Scientist: The target is the endoribonuclease YbeY from Verrucomicrobiota: MSIQVYNRQRAVRLRLPWLRKLAPLALERCLEHSADGRFALRQLEEVEVAIVTDRVIEDVHLRFLKTPGATDVITFEYGEIVISAETAAAYARQYKHDVNRELGLYIIHGLLHLNGYDDLTPGDAELMHRTQQDILEACLADLPTV

The starting antibody Fv is: VH: QVQLQESGPGLVAPSQSLSITCTVSGFKGKLPQMNWVRQPPGKGLEWLGMIDYRGKTIYNSALKSRLSISKDNSKSQVFLKMNSLHTDDTARYYCARRRGWGLAYWGQGTTLTVSS VL: DIVLTQSPASLSASVGETVTITCRASGNVYFFLAWYQQKQGKSPQLLVYYTDFLADGVPSRFSGSGSGTQYSLKINSLQPEDFGSYYCQHRFFPLITFGGGTKLEIK

Here is the predicted structure of the unmutated complex.
């Protein structure tokens, strides 16, 4: 089981090596967390993360999910996670934290979706939000200091 | 090392059915996502469909009505079944395993000739 | 459905030459494009995935590039083992589409 992170945008400066260290830690933690005993993530051989622009994720959102507008994270059933660097940067500015931390949350969000979580109801969304925050904090504790 | 080996009948009459087997060696447990691809003589590659670890199948829409992909995890085998064969179905048939964004592992292929 | 159009359909070149093969998509494929080599009588082999990442064991004389609807495979300093057919491929979650192929022949 591996996770690969690819950067396909230049609009936002990000720390790709740091994200590539975060992603395996996040994967390990997400494998320990499943909704309703479902462990679909464990059955995948690989997860691929593509970091893109708002324009690209908007096109993907409309074309494959039939929904207009940009979004933060899109996941596809067979281990594909598409995340917007520009959306992450906007949220990081709004909440006064690091863009790489926000991108880390998006990776974890995608991984939890692949492991059976959803955010369709307020209760499910609250559980997923708490779980991804807890996983992020655990990963941050395991990362080397900068 | 994971290896893929296709086997099939070689020659089949039109309107008959085909069954081709892909045997996966060096793998234990549930088989990963497996793909079928064919190549008519002197022509390009055509993806036929896939079966995932759960047994869910997705097919090329042009051929969906005639295709069935199944597997037997205990034998490490994946099966391609095609009904209502035409002479245009003459091709070399491959099984292939996805890795990342591409099909990284291919069998040697087996040739099917559809002729009366 | 995405259609991949390769050009040229066939190409003659000498050992040591540099060649470029192109793949045009009918719509944006967002870098989800791979290249395969098929030598006569052999199975296809993955060369490049996600536009420009070389598969394991592929010589550095191969390189991929492109974006949007236009992608290319470049082969620097052709070797005798490089002659054969080349296919581009797009994966559309989880559908797979191949280009029509480019036959590279020795001149």
């Amino acid at each position: 089981m591996s996770i690969q992170v690819y950067n396909r945008q230049r609009a936002v400066r990000l720390r790709l090596p740091w994200l590539r260290k975060l992603a395996p830690l996040a994967l390990e933690r997400c494998l320990e967390h499943s909704a309703d005993g479902r462990f679909a993530l464990r059955q995948l051989e690989e997860v691929e993360v593509a970091i893109v622009t708002d324009r690209v994720i908007e096109d993907v959102h409309l074309r494959f999910l039939k929904t207009p507008g940009a979004t933060d994270v899109i996941t596809f059933e067979y281990g594909e996670i598409v995340i917007s660097a520009e959306t992450a940067a906007a949220y990081a500015r709004q909440y006064k934290h690091d863009v790489n931390r926000e991108l880390g949350l998006y990776i974890i969000h995608g991984l939890l979706h692949l492991n059976g979580y959803d955010d369709l109801t307020p209760g499910d969304a609250e559980l997923m939000h708490r779980t991804q925050q807890d996983i992020l904090e655990a990963c941050l504790a395991d990362l080397p200091t900068v | 090392q994971v290896q893929l080996q296709e086997s099939g009948p070689g020659l089949v009459a039109p309107s008959q059915s085909l069954s081709i087997t892909c045997t996966v060696s060096g793998f234990k447990g549930k088989l990963p996502q497996m793909n079928w691809v064919r190549q008519p003589p002197g022509k390009g590659l055509e993806w036929l469909g896939m079966i995932d670890y759960r047994g869910k199948t997705i097919y090329n829409s042009a051929l969906k009505s005639r295709l069935s992909i199944s597997k037997d995890n205990s034998k490490s085998q994946v099966f391609l079944k095609m009904n209502s064969l035409h002479t245009d179905d003459t091709a070399r048939y491959y099984c292939a395993r996805r890795r990342g964004w591409g099909l990284a592992y291919w069998g040697q292929g087996t040739t099917l000739t559809v002729s009366s | 459905d995405i259609v991949l159009t390769q050009s040229p359909a066939s190409l003659s070149a000498s050992v040591g030459e540099t060649v470029t093969i192109t793949c045009r998509a009918s719509g944006n494929v967002y870098f989800f494009l791979a290249w395969y080599q098929q030598k006569q009588g052999k199975s296809p082999q993955l060369l490049v995935y996600y536009t420009d990442f070389l598969a394991d064991g592929v010589p550095s004389r191969f390189s991929g590039s492109g974006s949007g609807t236009q992608y290319s495979l470049k082969i620097n300093s052709l070797q005798p083992e490089d002659f054969g057919s080349y296919y581009c491929q797009h994966r559309f979650f989880p559908l797979i589409t191949f280009g029509g192929g480019t036959k590279l022949e020795i001149k």

What is the site like?

Colleague: Acidic Glu45, Glu46, Glu48, Glu77 and Glu80 lie in strands and loops with Tyr6, Arg8 and Tyr78. A helix adds Val56, Asp59, Val60, Arg63 and Phe64. Unprefixed residues are the target's, while H: and L: mark the heavy and light chains, each numbered sequentially. Every structure and outcome here is predicted, not measured.

Scientist: H:Gln33 grazes Tyr78, H:Gly100's backbone hydrogen-bonds to Glu46, and L:Phe93 rests on Phe64, Phe76 and Glu80. Is H:Q33P + H:G100R + L:F93Y a predicted affinity gain?

Colleague: No, predicted affinity falls sharply against the template, our best design so far. The arginine pairs with Glu46, but the tyrosine trades Phe64 for Tyr78, possibly costing hydrophobic packing.

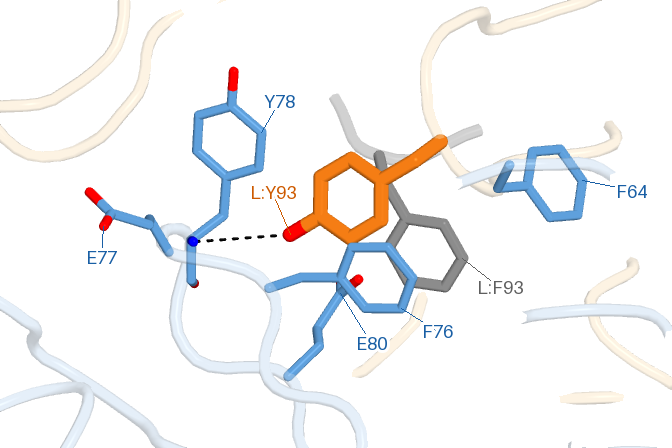
L:F93Y near Phe64, Phe76 and Tyr78, with the old side chain gray, the new orange and the target blue. Throughout, dashed lines are the polar contacts of just the one model drawn; the text goes by what most predictions agree on, which may be fewer bonds.

Scientist: H:Leu31 has no steady contact. Would H:L31A + L:F93Y be expected to bind less well than the template?

Colleague: Yes, much less well. The alanine only brushes Gln43, and the tyrosine again leaves Phe64, now Glu80 too.

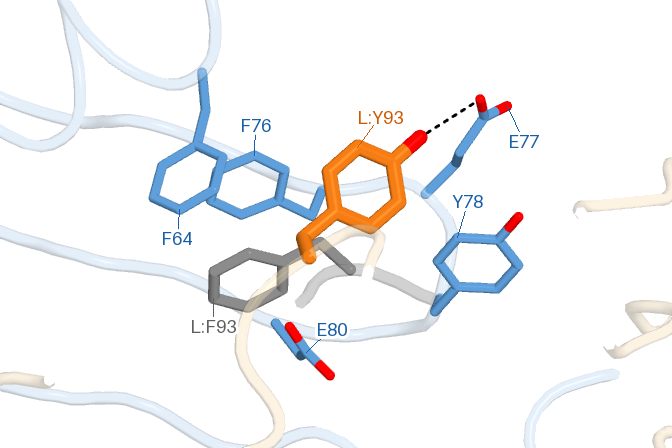
L:F93Y near Phe64, Tyr78 and Glu80.

Scientist: L:Phe31 touches Arg8, and L:Tyr50 touches Tyr6 and Arg8. How does L:F31L + L:Y50D + L:F93Y alter recognition?

Colleague: Predicted recognition worsens greatly, and no reliable pose emerges. Losing two rings beside Arg8 may contribute.

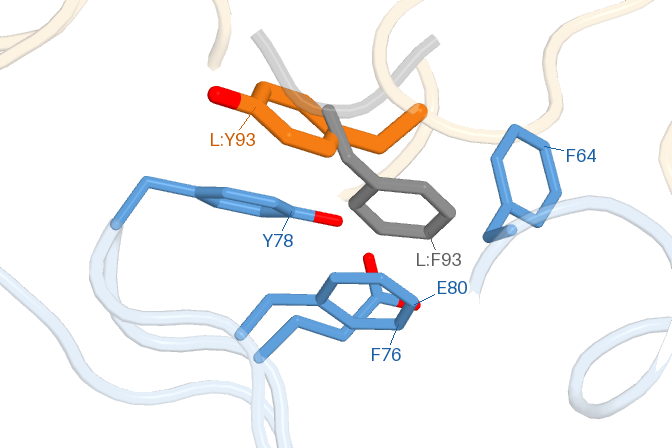
L:F93Y with Phe64, Phe76, Tyr78 and Glu80.

Scientist: L:Pro94 lies against Tyr78. Does H:G100N + L:P94I weaken the modelled interaction?

Colleague: Yes, it weakens. Isoleucine keeps Tyr78 and the asparagine's backbone adds a bond to Glu48, but L:Tyr30 leaves Val60. The cause is unclear.

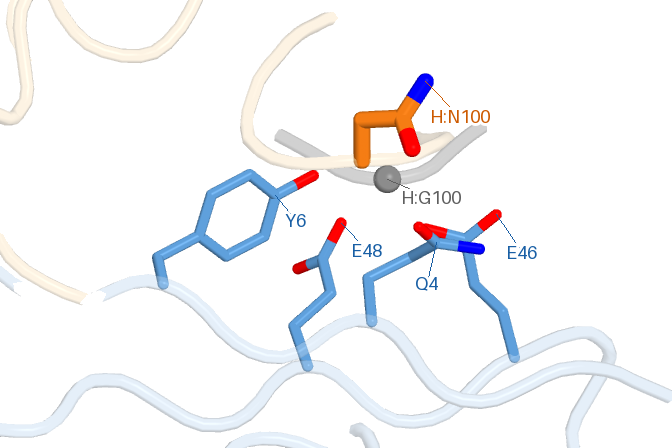
H:G100N beside Glu46 and Glu48.

Scientist: H:Trp101 covers Tyr6, Glu48 and Glu80, while L:Val29 has no steady partner. Is H:W101R + L:V29H + L:Y50G bad news for predicted binding?

Colleague: Yes, it suffers, and the pose shifts. The arginine keeps Tyr6, but neither light-chain replacement holds a contact. Removing two large rings probably leaves the strands poorly covered.

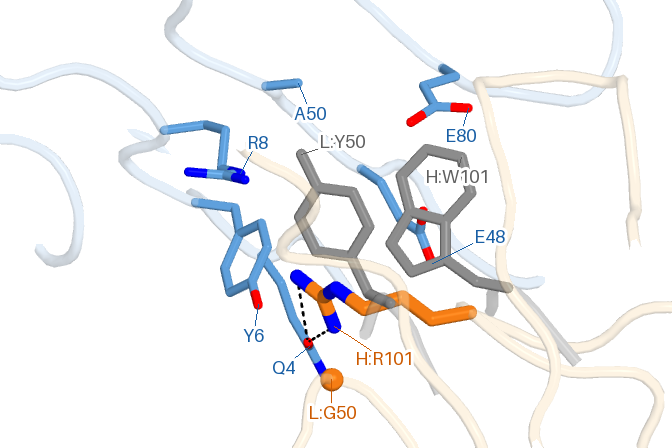
H:W101R and L:Y50G near Tyr6, Arg8 and Glu48.

Scientist: H:Pro32 touches Glu45, and L:Phe32 makes no lasting contact. Does H:P32Y + H:G100R + L:F32W raise predicted affinity?

Colleague: Yes, it improves, and this becomes the template. The tyrosine spans Leu44 to Glu46 and bonds to Tyr78's backbone. The arginine reaches Gln4, its backbone bonding to Glu46 and Glu48. The tryptophan meets Val56, Val60 and Val82. Larger rings plausibly fill unused space, though the three share the credit.

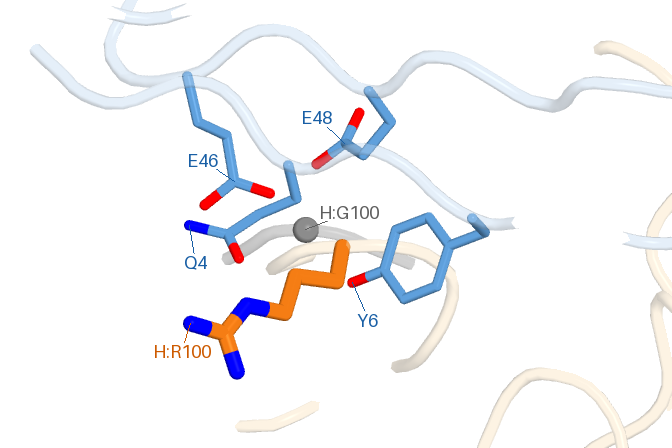
H:G100R near Gln4, Glu46 and Glu48.

Scientist: H:Arg99 forms a salt bridge with Glu46, and L:Tyr30 sits on Val56 and hydrogen-bonds to Asp59. Would H:R99K + L:Y30T be expected to bind less well?

Colleague: Yes, far less well. Lysine loses the bridge, and threonine keeps the packing without the bond. Reach and geometry seem to matter beyond charge or a hydroxyl.

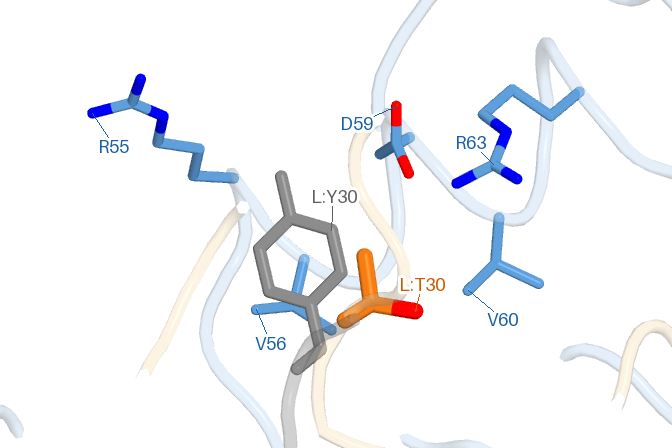
L:Y30T beside Val56 and Asp59.

Scientist: H:Trp101 now also bonds to Glu80, L:Asp52 pairs with Arg8, and L:Phe93 touches Val60, Phe64, Phe76, Glu80 and Val82. How does H:W101G + L:D52Q + L:F93V alter recognition?

Colleague: Predicted recognition worsens. Glycine offers only a backbone bond to Glu48, glutamine reduces the salt bridge to a hydrogen bond, and valine keeps just the phenylalanines. Any of these could cost.

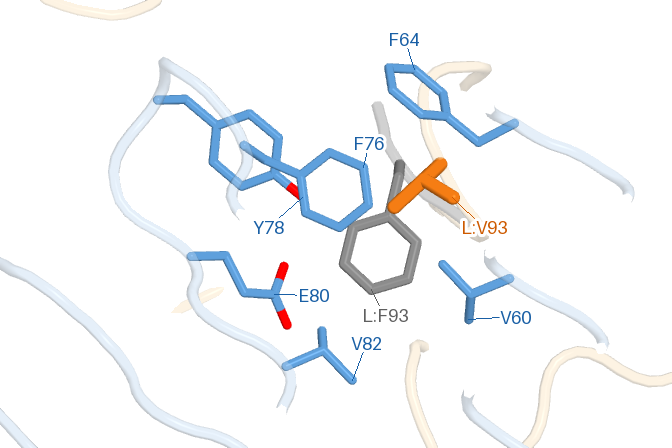
L:F93V near Val60, Phe64 and Phe76.

Scientist: H:Gln33 skims Tyr78, H:Arg97 pairs with Glu45, H:Arg98 with Glu48 and Glu80, and L:Phe92 touches Val60 and Arg63. Does H:Q33K + H:R97K + H:R98Y + L:F92Y weaken the modelled interaction?

Colleague: Yes, it does. The lysines pair with Glu80 and Glu45, but H:Tyr98 forms neither of the arginine's bridges, a likely cost. L:Tyr92 bonds to Asp59 while L:Tyr30 loses that bond.

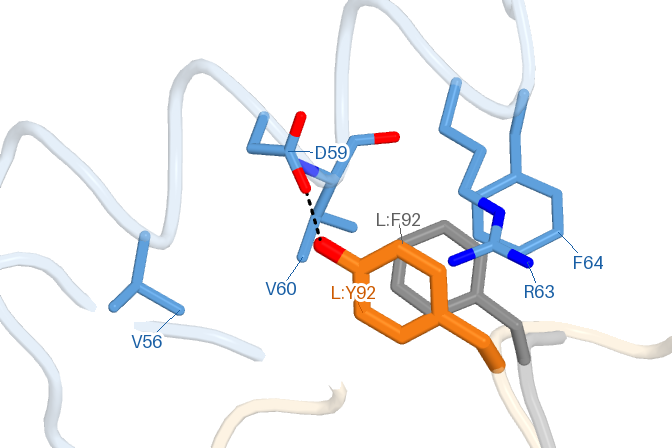
L:F92Y near Asp59, Val60 and Arg63.

Scientist: H:Tyr53 touches Gln43 and Leu44 and bonds to Glu77's backbone, and L:Pro94 meets Phe64 and Tyr78. Is H:Y53R + H:R99S + L:D52Y + L:P94G bad news for predicted binding?

Colleague: Yes, very: no dependable pose remains. Giving up salt bridges to both Glu46 and Arg8 is a plausible cause.

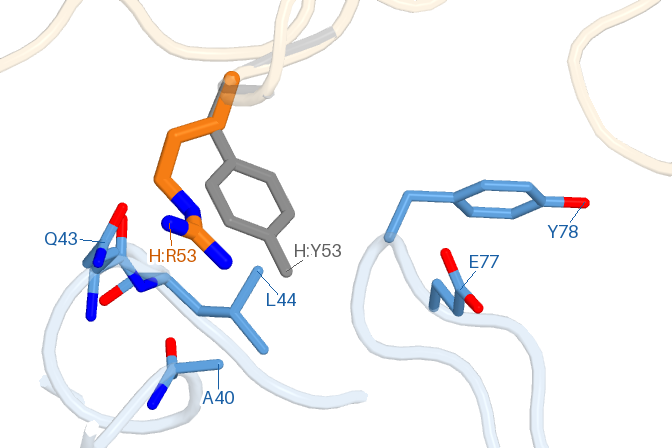
H:Y53R near Gln43, Leu44 and Glu77, with the variant overlaid on the template's pose.

Scientist: H:Tyr53 still meets Gln43, Leu44 and Glu77, and H:Trp101 meets Tyr6, Glu48, Ala50 and Glu80. Is H:Y53V + H:W101P a predicted affinity gain?

Colleague: Yes, affinity improves, giving a new template. Valine keeps only Gln43 and proline only Glu48, but L:Phe31 gains Ala50 and Val52. Proline may stiffen the loop while freeing space, which glycine or arginine would not both do.

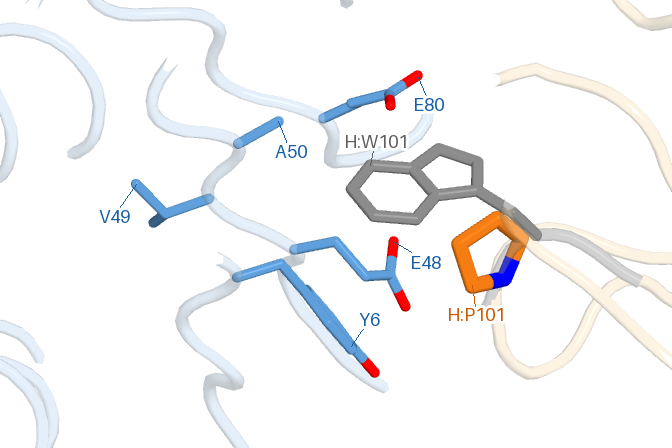
H:W101P near Tyr6, Glu48 and Ala50.

Scientist: L:Tyr30 bonds to Asp59, and L:Phe92 lies on Val60, Arg63 and Phe64. Would L:Y30R + L:F92Y be expected to bind less well?

Colleague: Yes, less well. Arginine pairs with Asp59 but approaches Arg55, probably meeting repulsion. The tyrosine bonds to Asp59 and abandons Val60 and Phe64.

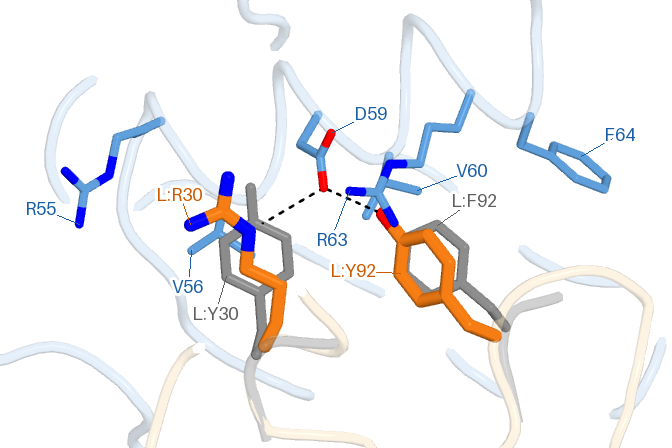
L:Y30R and L:F92Y near Arg55, Asp59 and Arg63.

Scientist: H:Leu31 and H:Ala104 lack steady contacts, L:Phe53 touches Tyr6, and L:Phe93 touches Val60, Phe64 and Phe76. How does H:L31A + H:A104G + L:F53N + L:F93Y alter recognition?

Colleague: Predicted recognition improves, and all four enter the template. Alanine bonds to Gln43 backbone to backbone, glycine stays clear, and asparagine keeps Tyr6. This time L:Tyr93 retains Phe64 and hydrogen-bonds to Tyr78 and Glu80. H:L31A + L:F93Y fared badly earlier, so its value apparently depends on the surrounding residues.

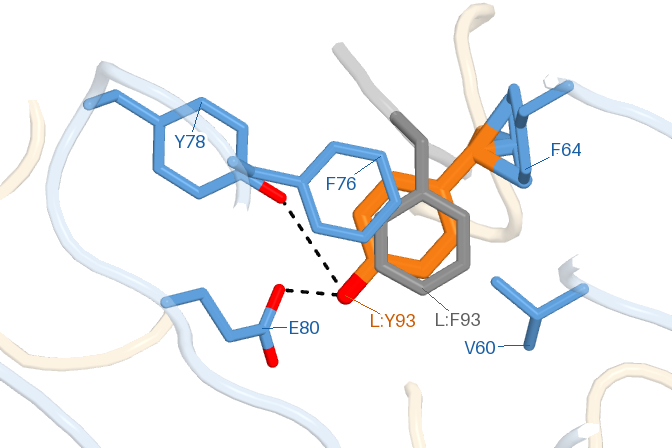
L:F93Y with Phe64, Phe76, Tyr78 and Glu80.

Scientist: H:Lys30 touches Gln43 and bonds to Arg42's backbone, H:Gln33 rests on Tyr78, and H:Ile58 has no steady partner. Does H:K30T + H:Q33P + H:I58A weaken the modelled interaction?

Colleague: No, it is essentially unaffected, so the template stays. Threonine loses the Arg42 bond and proline keeps Tyr78. New H:Tyr32 contacts with Leu44 and Glu45 may compensate.

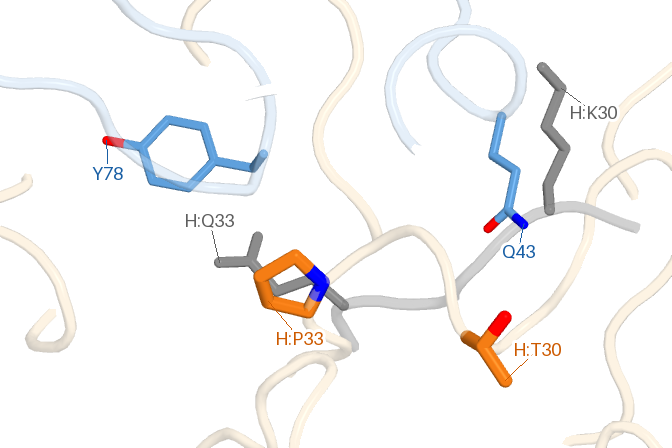
H:K30T and H:Q33P near Gln43 and Tyr78, with the template overlaid on the variant's pose.

Scientist: H:Met34 makes no steady contact. Is H:Q33P + H:M34V bad news for predicted binding?

Colleague: No, it's neutral, and neither is kept. Proline touches Leu44 and Tyr78, while L:Tyr93 stops packing against Tyr78, perhaps an even trade.

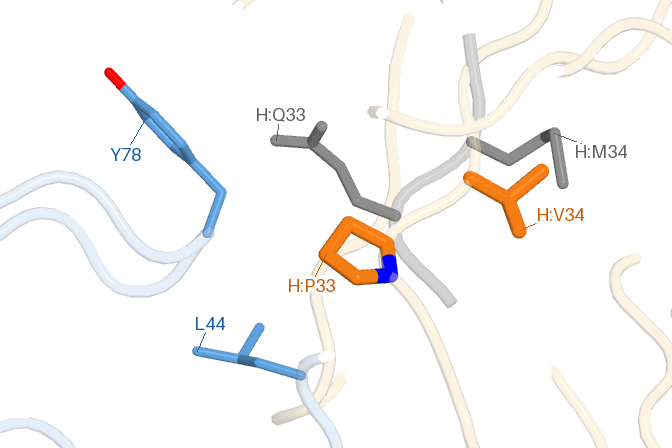
H:Q33P and H:M34V with Leu44 and Tyr78.

Scientist: H:Ala31 bonds to Gln43's backbone, and H:Pro101 rests on Glu48. Does H:K30T + H:A31S + H:M34V + H:P101S raise predicted affinity?

Colleague: No, it drops steeply. The backbone bonds to Arg42 and Gln43 vanish, though H:Ser101's backbone bonds to Glu48. H:K30T and H:M34V appeared in neutral variants, so suspicion falls on the serines, perhaps through a looser loop at H:101.

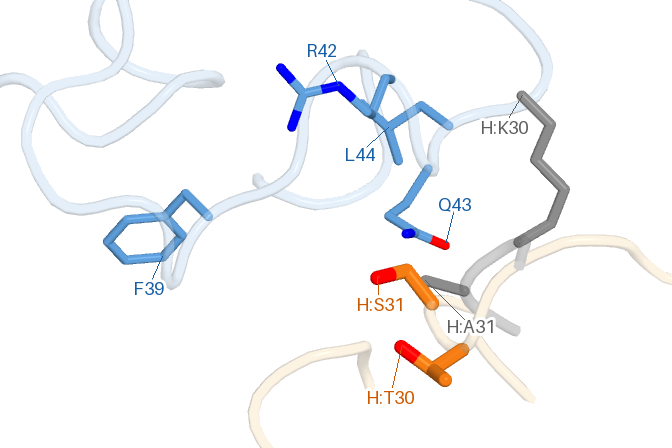
H:A31S and H:K30T near Arg42 and Gln43.

Scientist: H:Phe27 touches Glu45, L:Asn28 grazes Arg63, and L:Phe31 covers Arg8, Ala50 and Val52. Would H:F27V + L:N28M + L:F31E be expected to bind less well?

Colleague: Yes, far less well. Valine and methionine make only glancing contact. Glutamate pairs with Arg8 but leaves Ala50 and Val52, suggesting that charge cannot replace this hydrophobic cover.

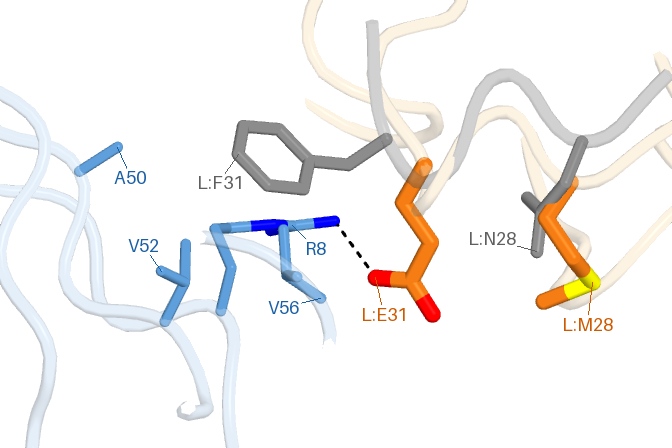
L:F31E and L:N28M with Arg8, Ala50 and Val52.

Scientist: Which design is best overall?

Colleague: The current template, predicted to bind far better than the start, with a confidently modelled interface. It carries H:L31A + H:P32Y + H:Y53V + H:G100R + H:W101P + H:A104G + L:F32W + L:F53N + L:F93Y: VH: QVQLQESGPGLVAPSQSLSITCTVSGFKGKAYQMNWVRQPPGKGLEWLGMIDVRGKTIYNSALKSRLSISKDNSKSQVFLKMNSLHTDDTARYYCARRRRPGLGYWGQGTTLTVSS VL: DIVLTQSPASLSASVGETVTITCRASGNVYFWLAWYQQKQGKSPQLLVYYTDNLADGVPSRFSGSGSGTQYSLKINSLQPEDFGSYYCQHRFYPLITFGGGTKLEIK

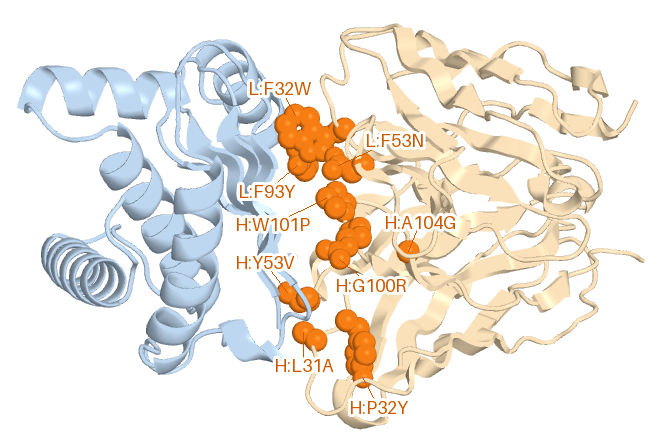
The final complex, with the target pale blue, the binder pale orange and the changed side chains as orange spheres.

Scientist: What does this target want from a binder?

Colleague: The predictions favor arginines at H:97 to H:99 facing Glu45, Glu46 and Glu48, with H:Arg54 at Glu77 and L:Asp52 at Arg8. They favor proline at H:101 and backbone bonding from H:Ala31 to Gln43. The light chain supplies rings: L:Tyr30, L:Trp32 and L:Phe92 on the helix, L:Phe31 on Ala50 and Val52, and L:Tyr50 on Tyr6. Tyrosine suits L:93 where it can bond to Tyr78 and Glu80 without losing Phe64.

They disfavor shrinking those rings, giving up the salt bridges, or placing positive charge near Arg55. Every variant combines replacements, so each single-position lesson remains an inference.